User: What chemical problem does this site on a bacterial cyclic nucleotide-binding domain-containing protein pose?

The target is: MQETPYLKDRSDLIEIIRKIPFLRSYSDMQLLDILSLSKMRKFAPGERITREGELDSWLYIILSGEVIISNLGTAIAMISSPGSTIGEMAIVDGEPRSASVDATAETTTLAIDMSVTERMSDAGRERFDAVFYRLLAKILVDRLRKTSHELSQARDNIKELTDAILLQQTETKK

The starting minibinder, 71 residues long, is: MSVEDLSEEMYKELLDISKRYYDKKITAKEAAKEFSKVFDKYGYEDLEFMIETMEHFYLFVFIYNNGLYYV

The predicted pose of the binder on its target:
């Protein structure tokens, strides 16, 4: 894994990260604040991004590439959409990672260090906490909306599969 | 019997089918046929168990693709 220093004062990156939907409405100053707590991390194919069972305070946003999510060594999902996030729930609840995430192609991420605010003065922490909690809220609202939208489709897809199995079993046993 | 009692090999085969169905790469009819072949291969004939197992794997794929479990 290769990483940059923290992206302090990188105004050249503002419009690049603004393309991420949940960052779109932030001001330039707010995006500079986010960047100042962030690194670019590049992962080679096969490299591990997160390991299940570990405590981690990094939030990853995929800028390019492809990752596989696994639990107990079994692949369960693959994510390649730019703007997809990794690790936001573990930051909110403080629980260990519930799955491992590995790069399957060269993968570039914006890695946001959610632990940095703990080392700040009270005034500095208030400023960055407001930015971070708004960021987390936007990510979680987006995820809730997508999940709620997908849930009714999931029920329909399960019913369709169940009906197909029942039909096949009656045809097979004729 | 429960999904947790399945061999690692069977688990991976069922998960692969479920992921392809979730991704719309195969139809419900095609997925049902593939599921049935896997259950036959490993000697499972209980229809209720087959339905519960397939529902489990689809929901498992759904949960992880929507980040509800690991994040």

Expert: A binder has to cover a long helix and neighboring strands and loops, where nonpolar side chains lie among polar and charged ones. Burying the former is generally favorable, while the latter need partners or water. All structures and outcomes here are computed, not measured.

User: How would M54Q, in the binder's third helix, change the interaction?

Expert: It is predicted to weaken it. M54 rests against target L161 and I165, a nonpolar patch that probably suits an amide poorly. The variant has no reliable pose, so the starting sequence remains the working design.

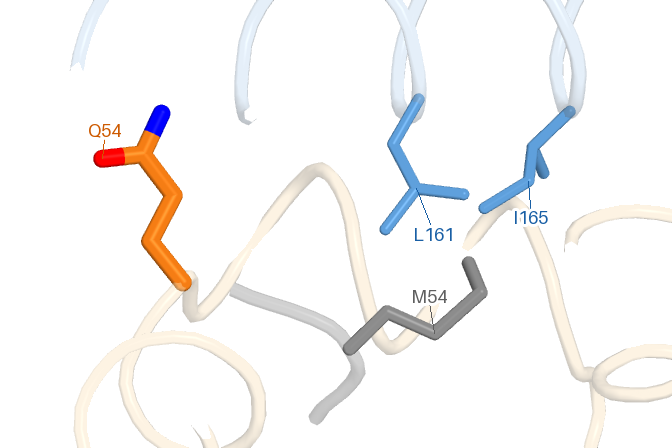
M54Q overlaid on the earlier pose near target L161 and I165, with the old side chain gray, the new orange and target residues blue. Throughout, dashed lines are the polar contacts of just the one model drawn; the description keeps to bonds found in a majority of the models.

User: Is the version with L15I and N66Y a better binder?

Expert: No, they are predicted to be on par. In the first helix, position 15 loses target T74. In the third, Y66 hydrogen-bonds to target T147 and packs against E150, which N66 only grazed, but binder L68 loses T147. Gains and losses may cancel, and neither substitution is kept.

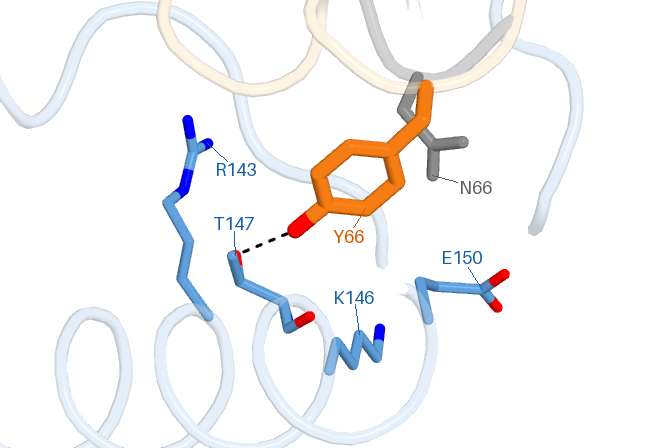
N66Y near target R143, K146, T147 and E150, with the old binder overlaid on the new pose.

User: Does F60T, in the third helix, improve binding?

Expert: Yes, in the prediction. F60 packs against target I76, which threonine hardly reaches, while binder Y70 gains target M89, A90 and D93. Removing the ring may let the binder's terminal loop settle better. T60 enters the working design.

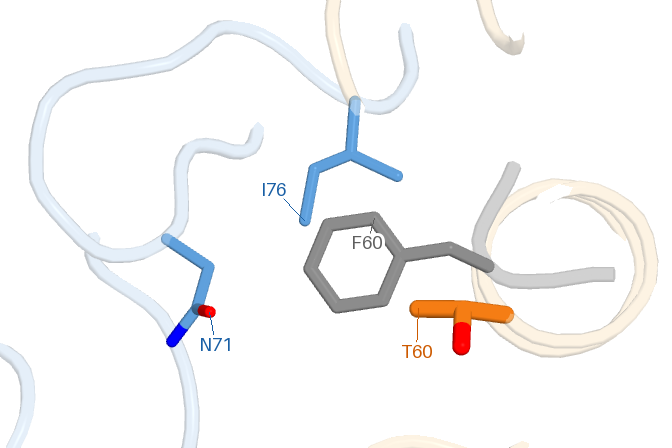
F60T beside target N71 and I76.

User: Explain briefly how L47E, M50Q and F62V, all in the third helix, change binding.

Expert: Together they boost predicted binding. E47 keeps leucine's contacts with target L166 and Q169, and Q50 hydrogen-bonds to Q169, which methionine only brushed. V62 retains target A154 but gives up T147 and E150. The pose shifts, bringing binder Y64 against target A77 and M78. All three are kept, though none can be credited individually.

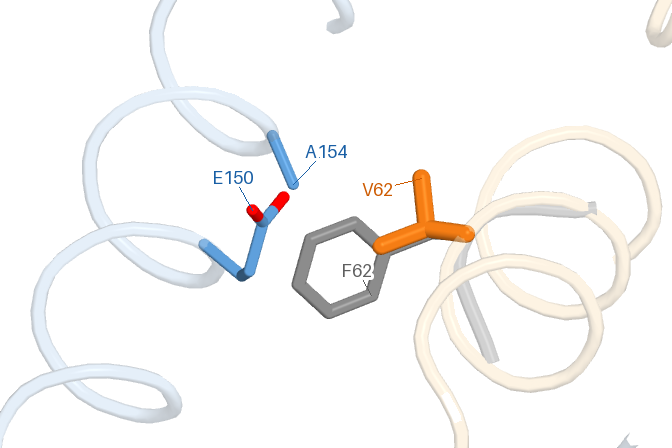
F62V near target E150 and A154, with the old binder overlaid on the new pose.

User: Can you tell me whether S36A, in the second helix, improves or worsens binding?

Expert: It is expected to improve it, and is kept. Both side chains only skim target Q168, so contacts don't explain the gain. Alanine's preference for helices may help.

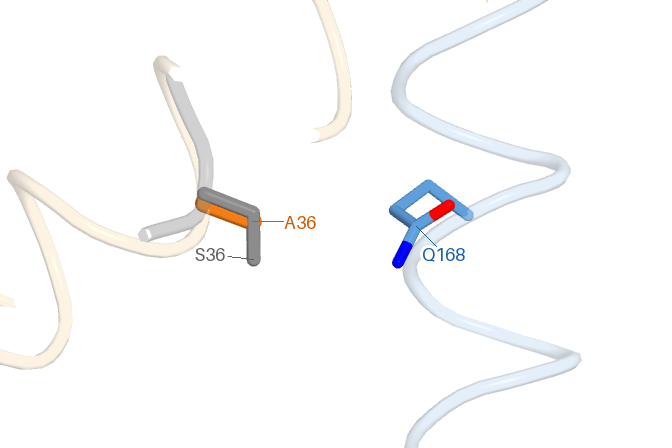
S36A beside target Q168.

User: How would Y70A, in the terminal loop, change the interaction?

Expert: The model says it would weaken it. Y70 packs against target M89 and R143 and hydrogen-bonds to T147. Alanine keeps M89 and adds a backbone bond to S98, but binder V71 loses its backbone bonds to target G87 through M89. That rearrangement may be the cost. The working design stands.

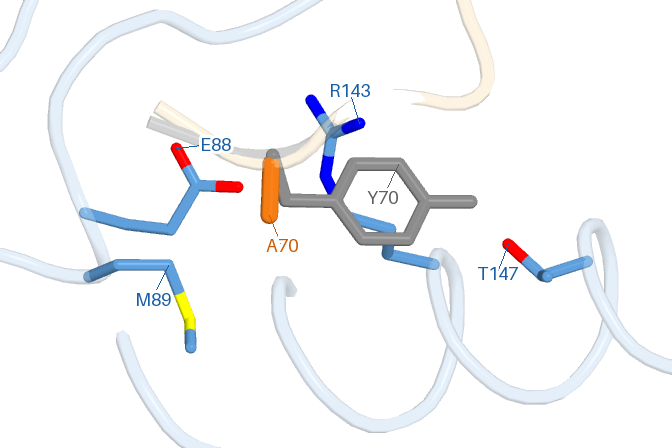
Y70A among target E88, M89, R143 and T147.

User: Is the Y21N version, altered in the first helix, a better binder?

Expert: No, it is predicted to be much poorer, and is dropped. Y21 lies against target N157 and L161, hydrogen-bonding to E160 and the N157 backbone. Asparagine keeps only L161, and the pose moves. It seems too short to replace tyrosine's ring and hydroxyl.

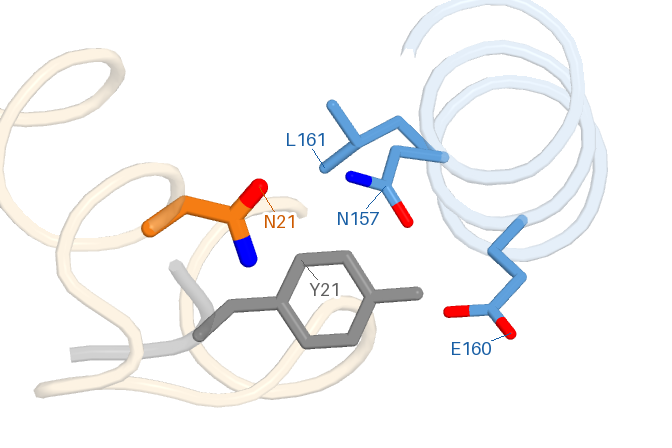
Y21N near target N157, E160 and L161.

User: Does A31R, in the second helix, improve binding?

Expert: No, it makes predicted binding far worse, so alanine stays. A31 sits at the edge of contact with target L161. The variant has no dependable pose, but a long, charged side chain plausibly crowds this nonpolar spot.

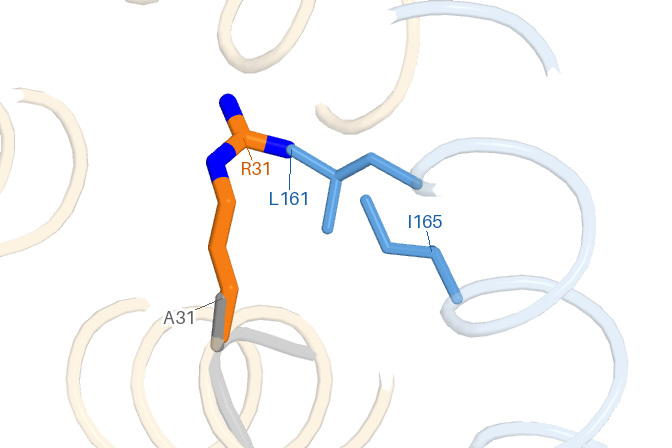
A31R overlaid on the earlier pose near target L161 and I165.

User: What does Y64A, late in the third helix, do?

Expert: It sharply erodes computed binding and is discarded. Y64 covers target I68, I76, A77 and M78, and forms a backbone hydrogen bond with M78. Alanine loses that bond and scarcely meets the strands, suggesting that the large side chain anchors this end of the binder.

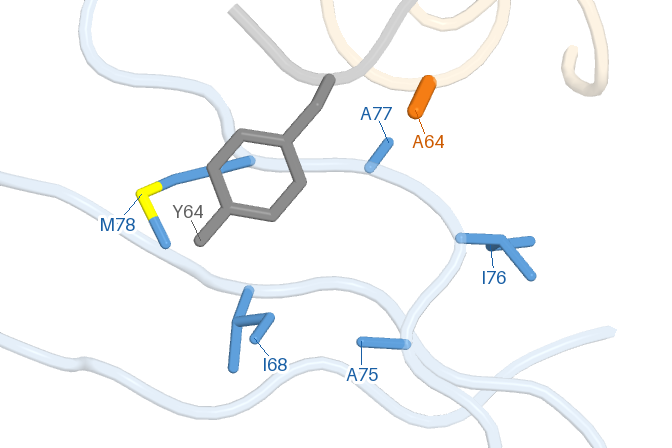
Y64A against target I68, A75, I76, A77 and M78.

User: Does E55Q, midway along the third helix, improve or worsen binding?

Expert: It worsens it in the model, so glutamate stays. Both residues pack against target I158, and glutamine adds a hydrogen bond to T162. Binder E47 gains a salt bridge to target K173 but loses L166, and binder I51 loses T162. The new polar contacts may not repay the lost packing.

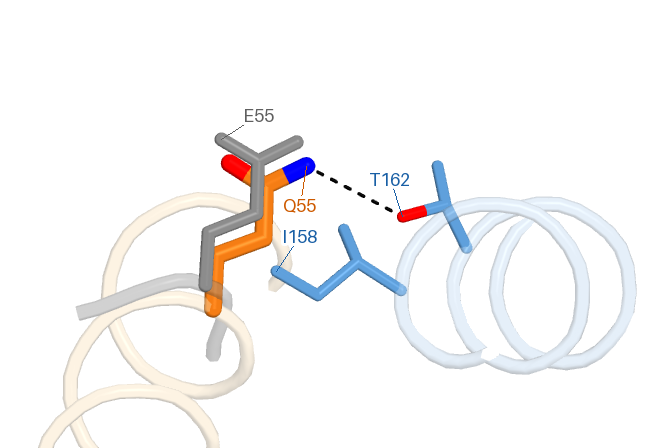
E55Q beside target I158 and T162.

User: How would Y69R, in the terminal loop, change the interaction?

Expert: It is expected to weaken it greatly. The tyrosine packs against target I69, I76 and A99. Arginine keeps only I69 and brings its positive charge close to target R143, so lost packing and repulsion probably both contribute. Y69 stays.

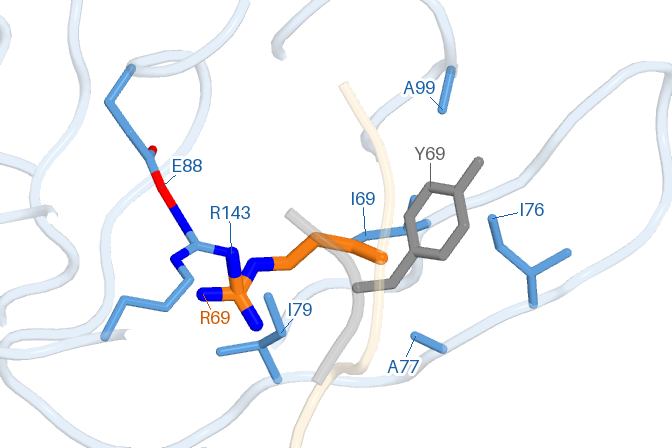
Y69R among target I69, I76, A99 and R143.

User: Is the version with M54S, Y64F and Y70H a better binder?

Expert: No, it is modelled as far poorer, and none is retained. S54 largely withdraws from target L161 and I165. In a shifted pose, F64 meets target N71, I76 and A99 but loses the M78 backbone bond. H70 trades target R143 and T147 for hydrogen bonds to D93 and S98. Any of these could contribute.

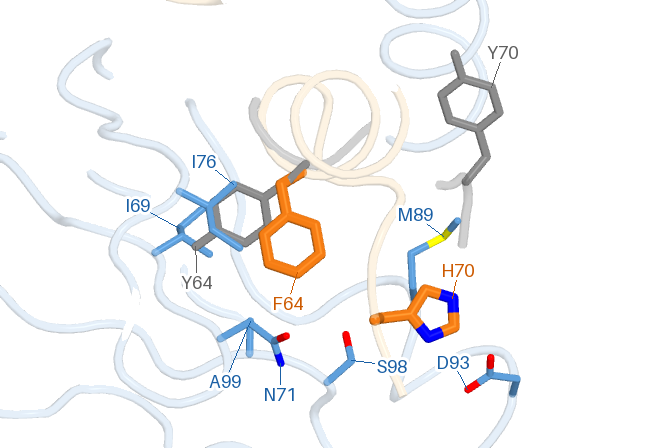
Y64F and Y70H near target N71, I76, M89, D93 and S98, with the old binder overlaid on the new pose.

User: Does pairing N65K, in the third helix, with Y70A improve binding?

Expert: Yes, the pair is predicted to help, and both join the working design. A70 keeps target M89 and R143 without the T147 hydrogen bond, and binder V71 gains target V101. Since Y70A alone did worse, K65 appears to make the difference in this pairing. Like asparagine, it only grazes target M78, so its contacts don't show why.

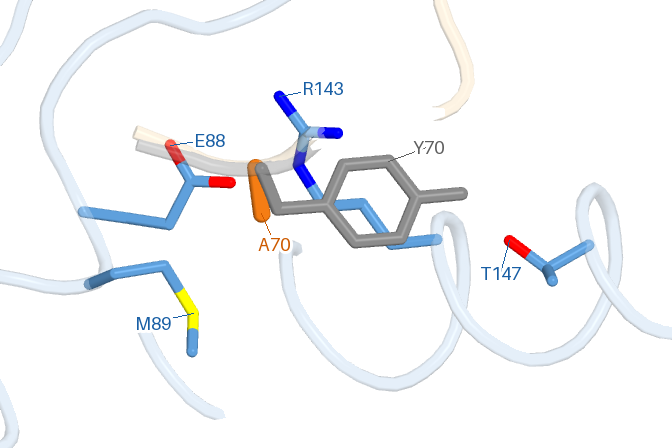
Y70A, in the variant with N65K, among target E88, M89, R143 and T147.

User: Explain briefly how V71K, at the binder's last residue, changes binding.

Expert: It severely erodes predicted binding, so valine stays. V71 nestles against target I69 and V101, whereas lysine leaves them for S98. A charged side chain probably cannot settle on that nonpolar patch.

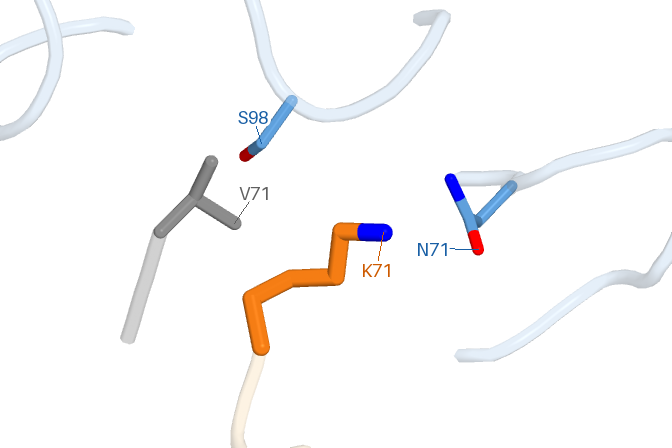
V71K near target N71 and S98, with the old binder overlaid on the new pose.

User: Can you tell me whether L68A, in the terminal loop, improves or worsens binding?

Expert: It is predicted to worsen it greatly, and is not kept. L68 packs against target K146 and E150, presumably their carbon stems, while alanine makes no lasting contact. Binder N66 and G67 also lose backbone bonds to target K146 and M78, respectively, so leucine may hold the loop in place.

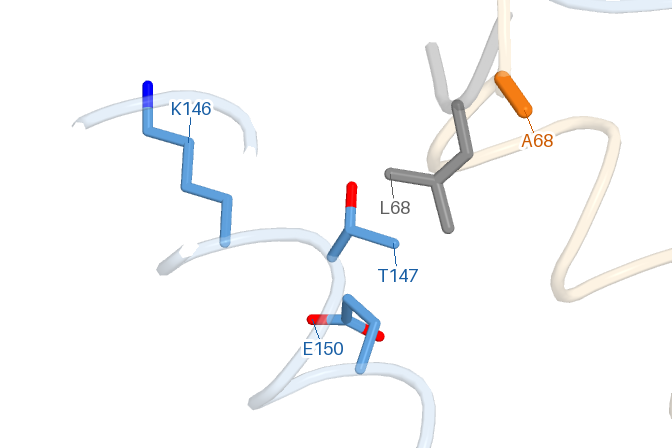
L68A near target K146, T147 and E150.

User: Which design is best overall?

Expert: The one carrying S36A, L47E, M50Q, F60T, F62V, N65K and Y70A. It has a confidently modelled interface and is predicted to bind far better than the start.

Its sequence is: MSVEDLSEEMYKELLDISKRYYDKKITAKEAAKEFAKVFDKYGYEDEEFQIETMEHFYLTVVIYKNGLYAV

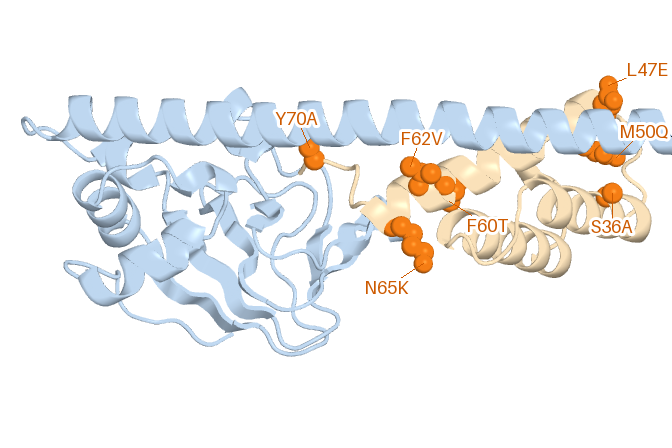
The final complex, with the target pale blue, the binder pale orange and side chains that differ from the start as orange spheres.

User: What does this target want from a binder?

Expert: Along the target's helix, the predictions favor tyrosine at binder position 21 for packing and hydrogen bonding, nonpolar methionine at 54, leucine at 68, a small residue at 31, and glutamate over glutamine at 55. Against the strands, they favor tyrosines at 64 and 69 and nonpolar valine at 71.

They also favor the smaller T60 and A36, while E47, Q50 and V62 are supported only as a group, and A70 only alongside K65. They argue against shrinking binder positions 21, 64 or 68, making 54 polar, or placing long, positively charged side chains at 31, 69 or 71.